Designing a minibinder for a Roseimicrobium HPt domain

The target is an HPt domain-containing protein from Roseimicrobium.

Target sequence: MSATQPAVVDEDQFLQCLTGETEIDQDLLLLSMTQCEEALAAMSQALHSGNDAAWLQATHRARGFCGTMGFARAAHLWNIAEFEAKTPEARSESMAVIRNTVEELRAELRARGYEIPDTCISPS

Starting minibinder: QLSKEELAEKLLELAEEFLENYEDDEDGDDYVEEFMDKVFEAIEEDYDDANDDEIEELESMYESFKSMSDEEKPYYALLFIASLNQFIKALRQ

Predicted complex (target, then binder):
């Protein structure tokens, strides 16, 4: 990791996505966290099945929406997972780092007053 | 015809209504498409800059949304809302 890591949240980009109504923003952020968790699940499945195309699809989508939402650290790490993690070992390591970053994001959103569950993915 | 501020307020109301009522279930995809249709109807009726880069971005997302798998559609709904909020803020400047 470089000495200059992005903040967990890019404040200006993050606030641009919000309406200012806490309950509405709560629902948007819960959906966002759900999508982060879905992306990690898709990456895990792709890694264990050896499906390179599925890995790239999941990392590409997560990088994109995190960048848009202002989840700057997560977007940075998903960028590394998309373009730099080429071996199963590198991919497994990138997933572990991204999991920790998603937990940092959960804590950050909770610190801002949003109610984010420990697990946002619903059982199918 | 609506001013830019009035259009921004109308679009914000659409986004707020969508977020209040959106459910991530089988009916949600139809609701997202209906929301996007209402946004473009409002823009088409009241906004004259056909070459606005942000509108072109929103249009691209909507066309992509129509072609996405059900698993991908929540990602595109998030991207659309984020981009719409940026457009709304640009109208108010």
């Amino acid at each position: 990791m470089s000495a200059t890591q992005p903040a967990v949240v890019d404040e200006d980009q993050f606030l641009q996505c919000l309406t200012g109504e806490t309950e509405i923003d709560q629902d948007l952020l819960l959906l966002s966290m759900t999508q982060c968790e879905e992306a990690l699940a898709a990456m895990s499945q792709a890694l264990h099945s050896g499906n390179d195309a599925a890995w790239l699809q999941a990392t590409h989508r997560a990088r994109g929406f995190c960048g848009t939402m202002g989840f700057a650290r997560a977007a940075h790490l998903w960028n590394i997972a998309e373009f730099e993690a080429k071996t199963p070992e590198a991919r497994s390591e990138s997933m572990a780092v991204i999991r920790n970053t998603v937990e940092e994001l959960r804590a950050e959103l909770r610190a801002r007053g949003y109610e984010i569950p420990d697990t946002c993915i619903s059982p199918s | 015809q609506l001013s830019k501020e009035e259009l921004a307020e109308k679009l914000l109301e659409l986004a707020e209504e969508f977020l209040e009522n959106y459910e991530d279930d089988e009916d949600g995809d139809d609701y997202v498409e209906e929301f996007m249709d209402k946004v473009f109807e409002a823009i088409e009726e009241d906004y004259d800059d056909a070459n606005d880069d942000e509108i072109e971005e929103l249009e691209s997302m909507y066309e992509s949304f129509k072609s996405m798998s059900d698993e991908e559609k929540p990602y595109y709904a998030l991207l659309f809302i984020a981009s719409l909020n940026q457009f709304i803020k640009a109208l108010r400047q």

All structures and binding effects here are computed estimates, and only experiments could confirm them.

What does Leu12Ser do in the binder's first helix? Prediction: the candidate is level with the starting design, which remains the incumbent. Leucine rests against target Thr19, while the small, polar serine finds no lasting partner, and binder Leu78 loses touch with target Gln35. Neither contact seems essential here.

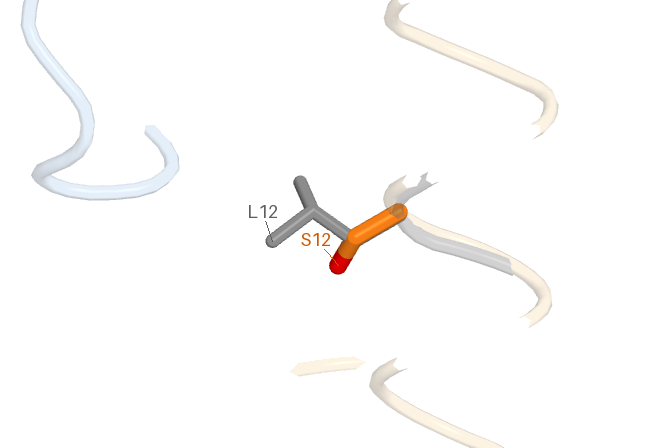
Leu12Ser, with the old side chain gray and the new one orange; target residues are blue in these close-ups, but none is near enough to appear here. The close-ups each come from a single predicted structure, whose polar contacts are dashed; only those that persist from model to model count as bonds in the text.

How does Leu12Met compare? Prediction: the effect is again neutral, and the incumbent stays. The flexible methionine lies against target Glu21 instead of Thr19, apparently an even trade along this target loop.

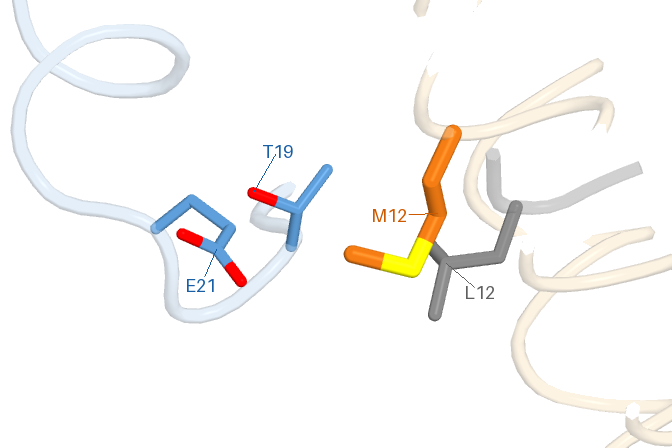
Leu12Met with target Thr19 and Glu21.

What about Glu20Ala, further along the first helix? Prediction: binding is essentially unchanged, so the substitution is not kept. The glutamate has no consistent target contact, and alanine only grazes target Asp27. Binder Lys89 gains a contact with target Thr19, to no evident benefit.

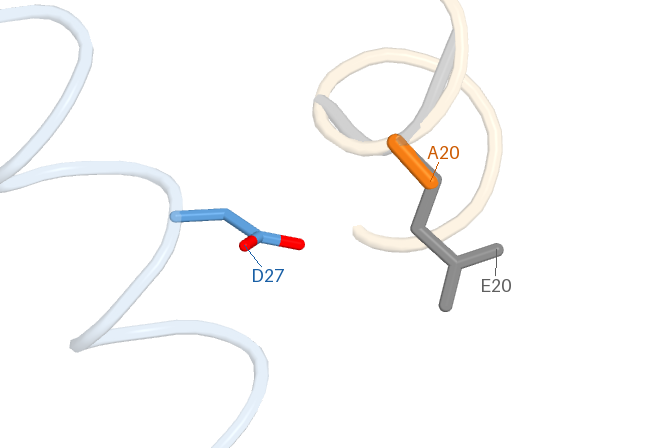
Glu20Ala with target Asp27.

Does Glu16Leu make a difference? Prediction: this candidate ties with the incumbent and is set aside. Leucine keeps the glutamate's contact with target Ile24 and adds target Glu23. Elsewhere, binder Glu71 hydrogen-bonds to target Gln57 and binder Lys89 meets target Thr19, but binder Glu20 sits near the similarly charged target Asp27. These changes may offset one another.

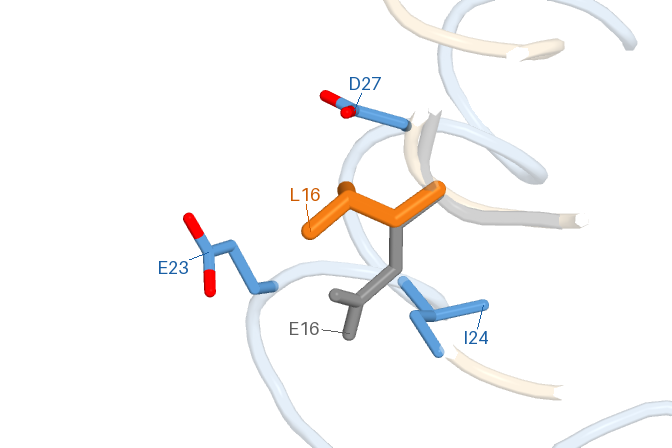
Glu16Leu with target Glu23, Ile24 and Asp27.

What happens with Asn85Ala, in the fourth helix? Prediction: the candidate comes out ahead and becomes the incumbent. Asparagine hydrogen-bonds to the backbone of target Cys17, whereas alanine nestles against target Thr19. A small, helix-friendly side chain may let this loop settle closer, outweighing both the lost bond and a new approach of binder Glu20 to target Asp27.

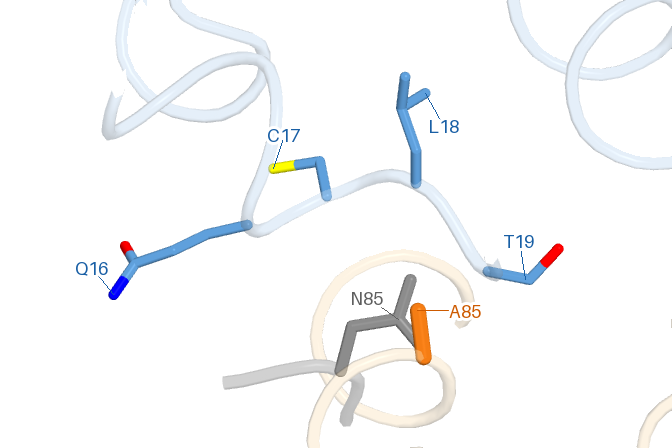
Asn85Ala with target Gln16, Cys17, Leu18 and Thr19.

With Ala85 in place, how does Tyr75Asp fare? Prediction: it is strongly disfavored and is dropped. The tyrosine lies against target Gln35, Arg61 and Phe65, and with aspartate the calculation finds no reliable binding arrangement. A short, charged side chain probably cannot replace the ring's broad surface.

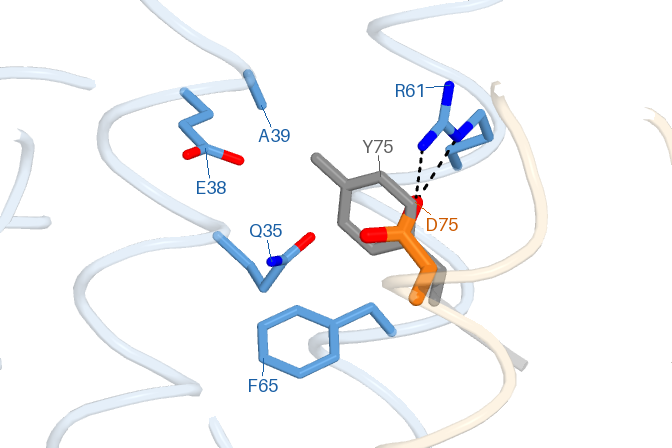
Tyr75Asp with target Gln35, Glu38, Ala39, Arg61 and Phe65.

What is the effect of Lys89Met, late in the fourth helix? Prediction: the candidate binds far more weakly, and the incumbent stands. Lysine hydrogen-bonds to the backbone of target Leu15, Gln16 and Leu18 and touches Thr19. The methionine version cannot be placed with confidence. Methionine has similar reach but no amino group to offer backbone carbonyls, which is the likely problem.

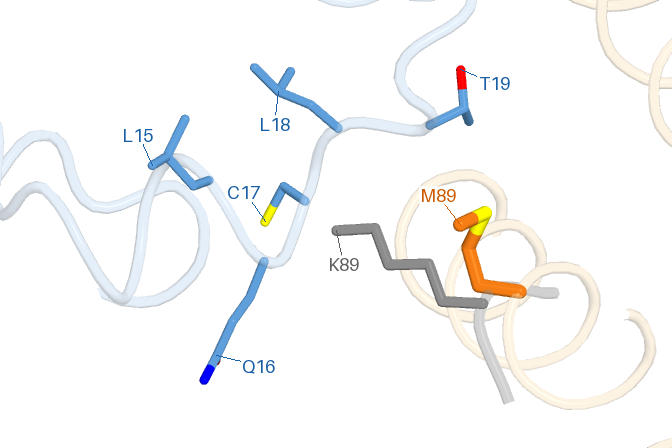
Lys89Met with target Leu15, Gln16, Cys17, Leu18 and Thr19.

Back on the first helix, what does Leu12Tyr do? Prediction: the effect is strongly negative, so leucine stays. In the incumbent, Leu12 fits against target Thr19, Glu21 and Ile24. Tyrosine leaves the binder's placement uncertain, perhaps because its rigid ring is too bulky for that space.

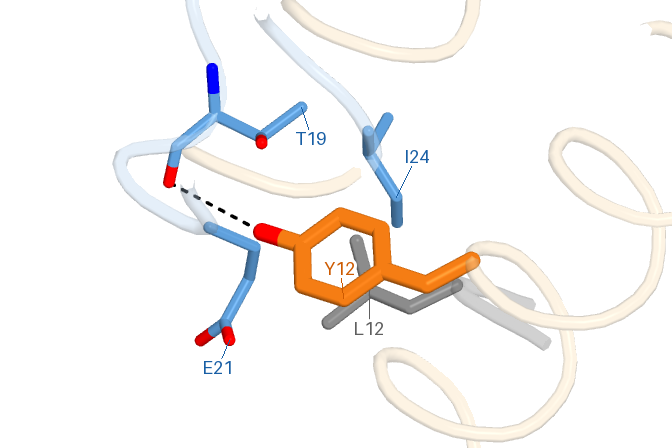
Leu12Tyr with target Thr19, Glu21 and Ile24.

And Leu12Met, this time alongside Ala85? Prediction: it comes out behind and is not kept. Leucine's fit against target Thr19, Glu21 and Ile24 gives way to an unreliable model of the complex. Since the same substitution is neutral in the starting design, Ala85 may make this site snugger and more selective about shape.

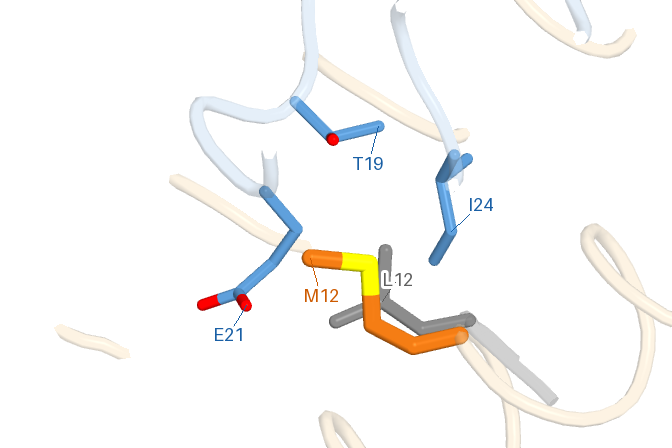
Leu12Met in the Ala85 design, with target Thr19, Glu21 and Ile24.

What comes of Tyr22Phe, in the first helix? Prediction: the candidate binds much more tightly and takes over as the incumbent. Both rings lie against target Leu31, but now binder Leu19 and Glu23 also reach Leu31, and binder Leu78 meets target Leu28. Leu78 leaves target Gln35, and a backbone hydrogen bond between binder Glu71 and target Arg61 disappears. Removing the hydroxyl plausibly lets the binder close around these target leucines without burying a polar group.

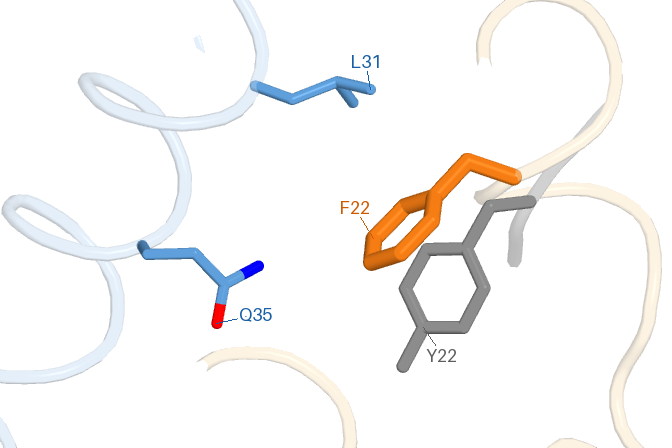
Tyr22Phe with target Leu31 and Gln35.

With Phe22 and Ala85 carried forward, does Glu20Ala matter? Prediction: the candidate draws level, and the incumbent stays. Glutamate sits near the negative charge of target Asp27, while alanine makes no persistent contact. Any repulsion seems too mild to matter, as can happen when water screens exposed charges.

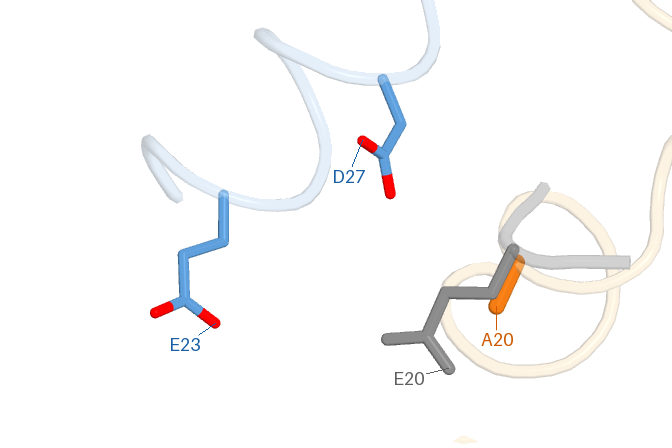
Glu20Ala with target Glu23 and Asp27.

How does Glu23Leu do, also in the first helix? Prediction: the effect is negative, and the substitution is dropped. Glutamate touches target Leu31, and leucine extends that contact to target Asp27 and Leu30. However, binder Leu19 shifts from target Leu31 to Ile24, and binder Leu79 loses target Met69. The local gain appears to unsettle packing elsewhere.

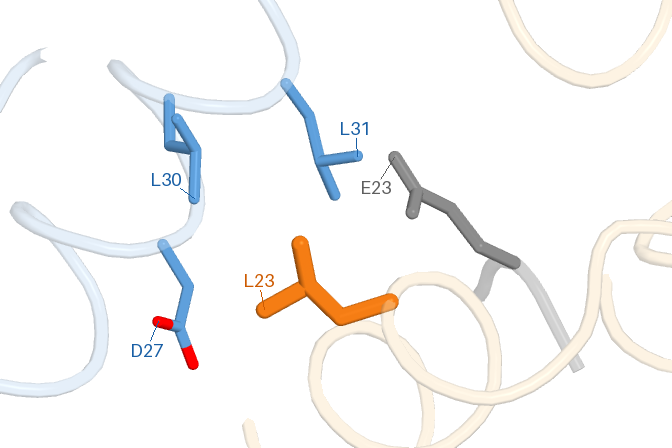
Glu23Leu with target Asp27, Leu30 and Leu31.

What about Glu23Phe? Prediction: it falls far behind, leaving glutamate in place. The ring also spreads from target Leu31 to Asp27 and Leu30, and binder Leu78 picks up target Ser32. But binder Leu19 loses target Leu28 and Leu31, and binder Leu79 again loses target Met69. Hydrophobic bulk here may lever the binder away from more useful contacts.

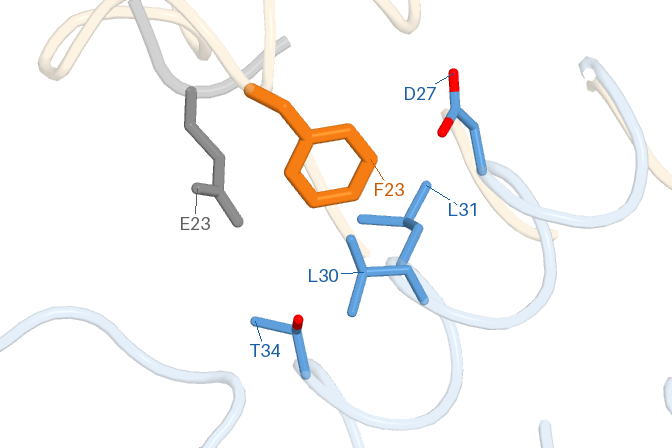
Glu23Phe with target Asp27, Leu30, Leu31 and Thr34.

Does Leu78Ile change things in the fourth helix? Prediction: binding is about the same, and the incumbent is retained. Isoleucine preserves the contacts with target Leu28, Leu31 and Phe65 and adds Gln35, while binder Leu19 slips off target Leu31. Either isomer seems to suit this greasy patch.

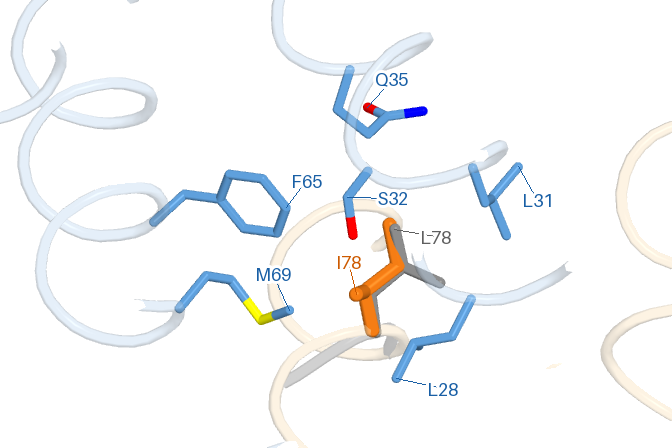
Leu78Ile with target Leu28, Leu31, Ser32, Gln35, Phe65 and Met69.

What does Glu72Gln do, early in the same helix? Prediction: it is heavily disfavored and is not adopted. Both side chains rest against target Arg61, so the contacts alone do not explain the drop. Charge might: glutamate forms a salt bridge with this arginine in the starting design, and neutral glutamine gives up that attraction.

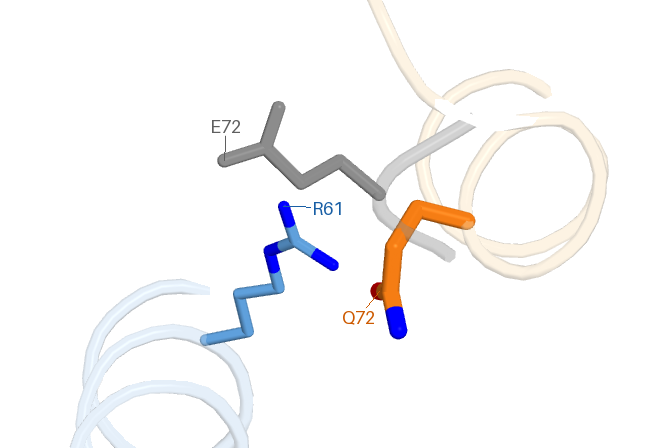
Glu72Gln with target Arg61.

How does Phe22Arg fare? Prediction: the candidate binds much more weakly, so phenylalanine stays. Arginine still touches target Leu31, and binder Leu78 gains target Ser32. Yet binder Leu19 loses target Leu28 and Leu31, and binder Glu23 loses Leu31 too. Together with the tyrosine result, this suggests that polar groups fit poorly here.

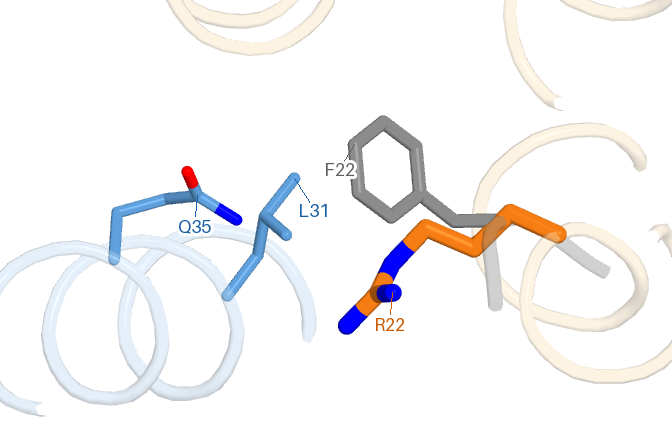
Phe22Arg with target Leu31 and Gln35.

What happens to Tyr75Asp in the presence of Phe22? Prediction: the effect is once more strongly negative, and the incumbent holds. Here the tyrosine hydrogen-bonds to the backbone of target Gln35 as well as lying against Gln35, Arg61 and Phe65. Aspartate again yields no dependable complex, so better packing elsewhere apparently cannot make up for losing this residue.

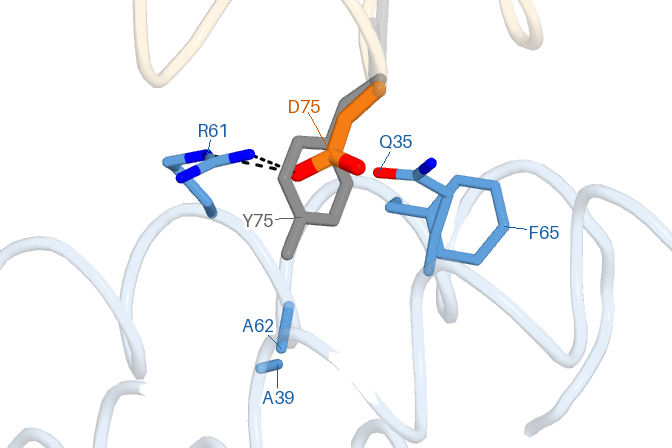
Tyr75Asp with target Gln35, Ala39, Arg61, Ala62 and Phe65.

What is the effect of Ala85Leu? Prediction: the candidate comes out well behind and is discarded. Alanine touches target Leu18 and Thr19, but leucine keeps only Thr19. Binder Leu12 also loses target Thr19 and Glu21, and binder Glu23 loses target Leu31. With alanine preferred over both asparagine and leucine, small size looks like the key to fitting this loop.

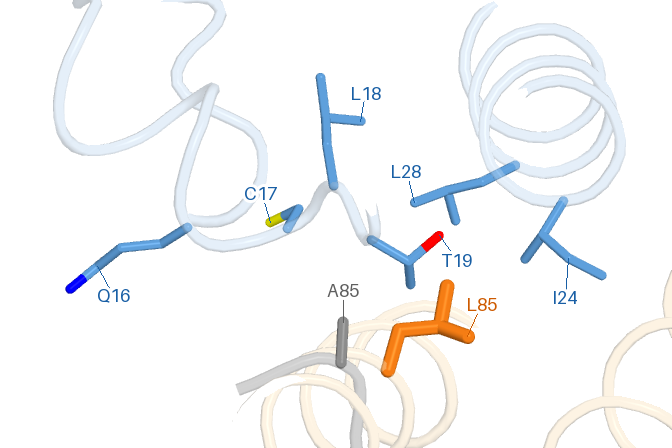
Ala85Leu with target Gln16, Cys17, Leu18, Thr19, Ile24 and Leu28.

And Ala82Ile, a helical turn away? Prediction: the calculation strongly disfavors it, and alanine stays. Isoleucine keeps alanine's contact with target Cys17 and adds Thr68 and Met69. Meanwhile, binder Tyr75 and Leu79 both lose target Phe65, and binder Leu78 loses target Leu28. The branched side chain probably acts as a wedge under the fourth helix.

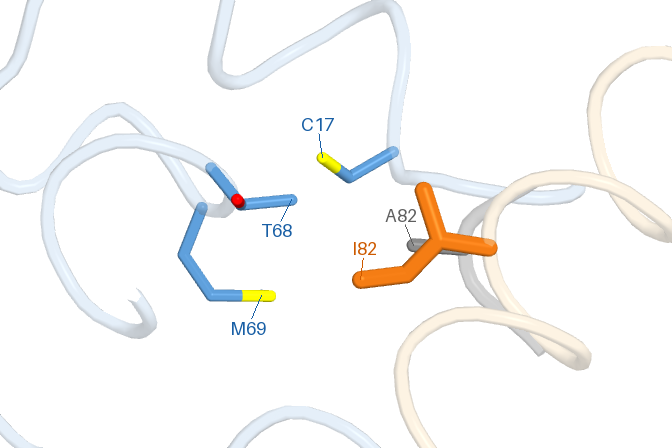
Ala82Ile with target Cys17, Thr68 and Met69.

The best design overall carries Tyr22Phe and Asn85Ala. It is predicted to bind much more tightly than the starting design, with a confidently modelled interface.

Final minibinder: QLSKEELAEKLLELAEEFLENFEDDEDGDDYVEEFMDKVFEAIEEDYDDANDDEIEELESMYESFKSMSDEEKPYYALLFIASLAQFIKALRQ

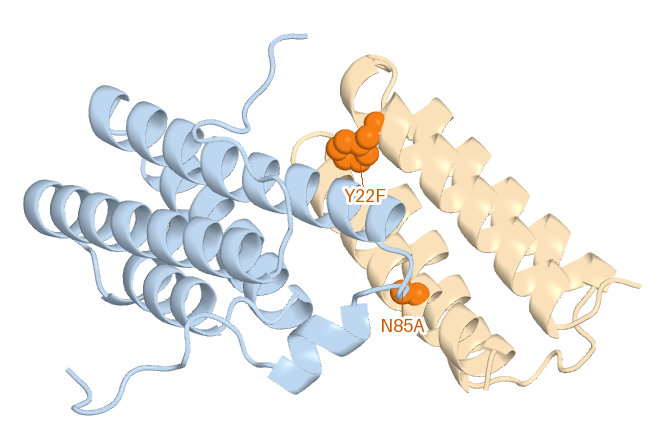
The final complex, with the target pale blue, the binder pale orange and the side chains that differ from the start as orange spheres.

For this target, the predictions favor a close hydrophobic fit by the binder's first and fourth helices. Binder Leu19, Phe22, Leu78 and Ile81 cover the patch formed by target Leu28 and Leu31, with a nonpolar ring preferred at 22 and isoleucine tolerated at 78. Binder Tyr75 and Leu79 lie against target Phe65, and Leu12 suits the site by target Thr19, Glu21 and Ile24. Binder positions 82 and 85 do best as alanine, facing target Cys17, Leu18 and Thr19.

The calculations also favor polar anchors at both ends of the fourth helix: a negative Glu72 beside target Arg61, and Lys89 donating hydrogen bonds to the backbone of target Leu15, Gln16 and Leu18. Binder positions 16 and 20 tolerate the substitutions tried. The predictions argue against neutralizing either anchor, putting arginine at 22 or aspartate at 75, and adding hydrophobic bulk at 12, 23, 82 or 85, where a bigger side chain can cost its neighbors more than it gains.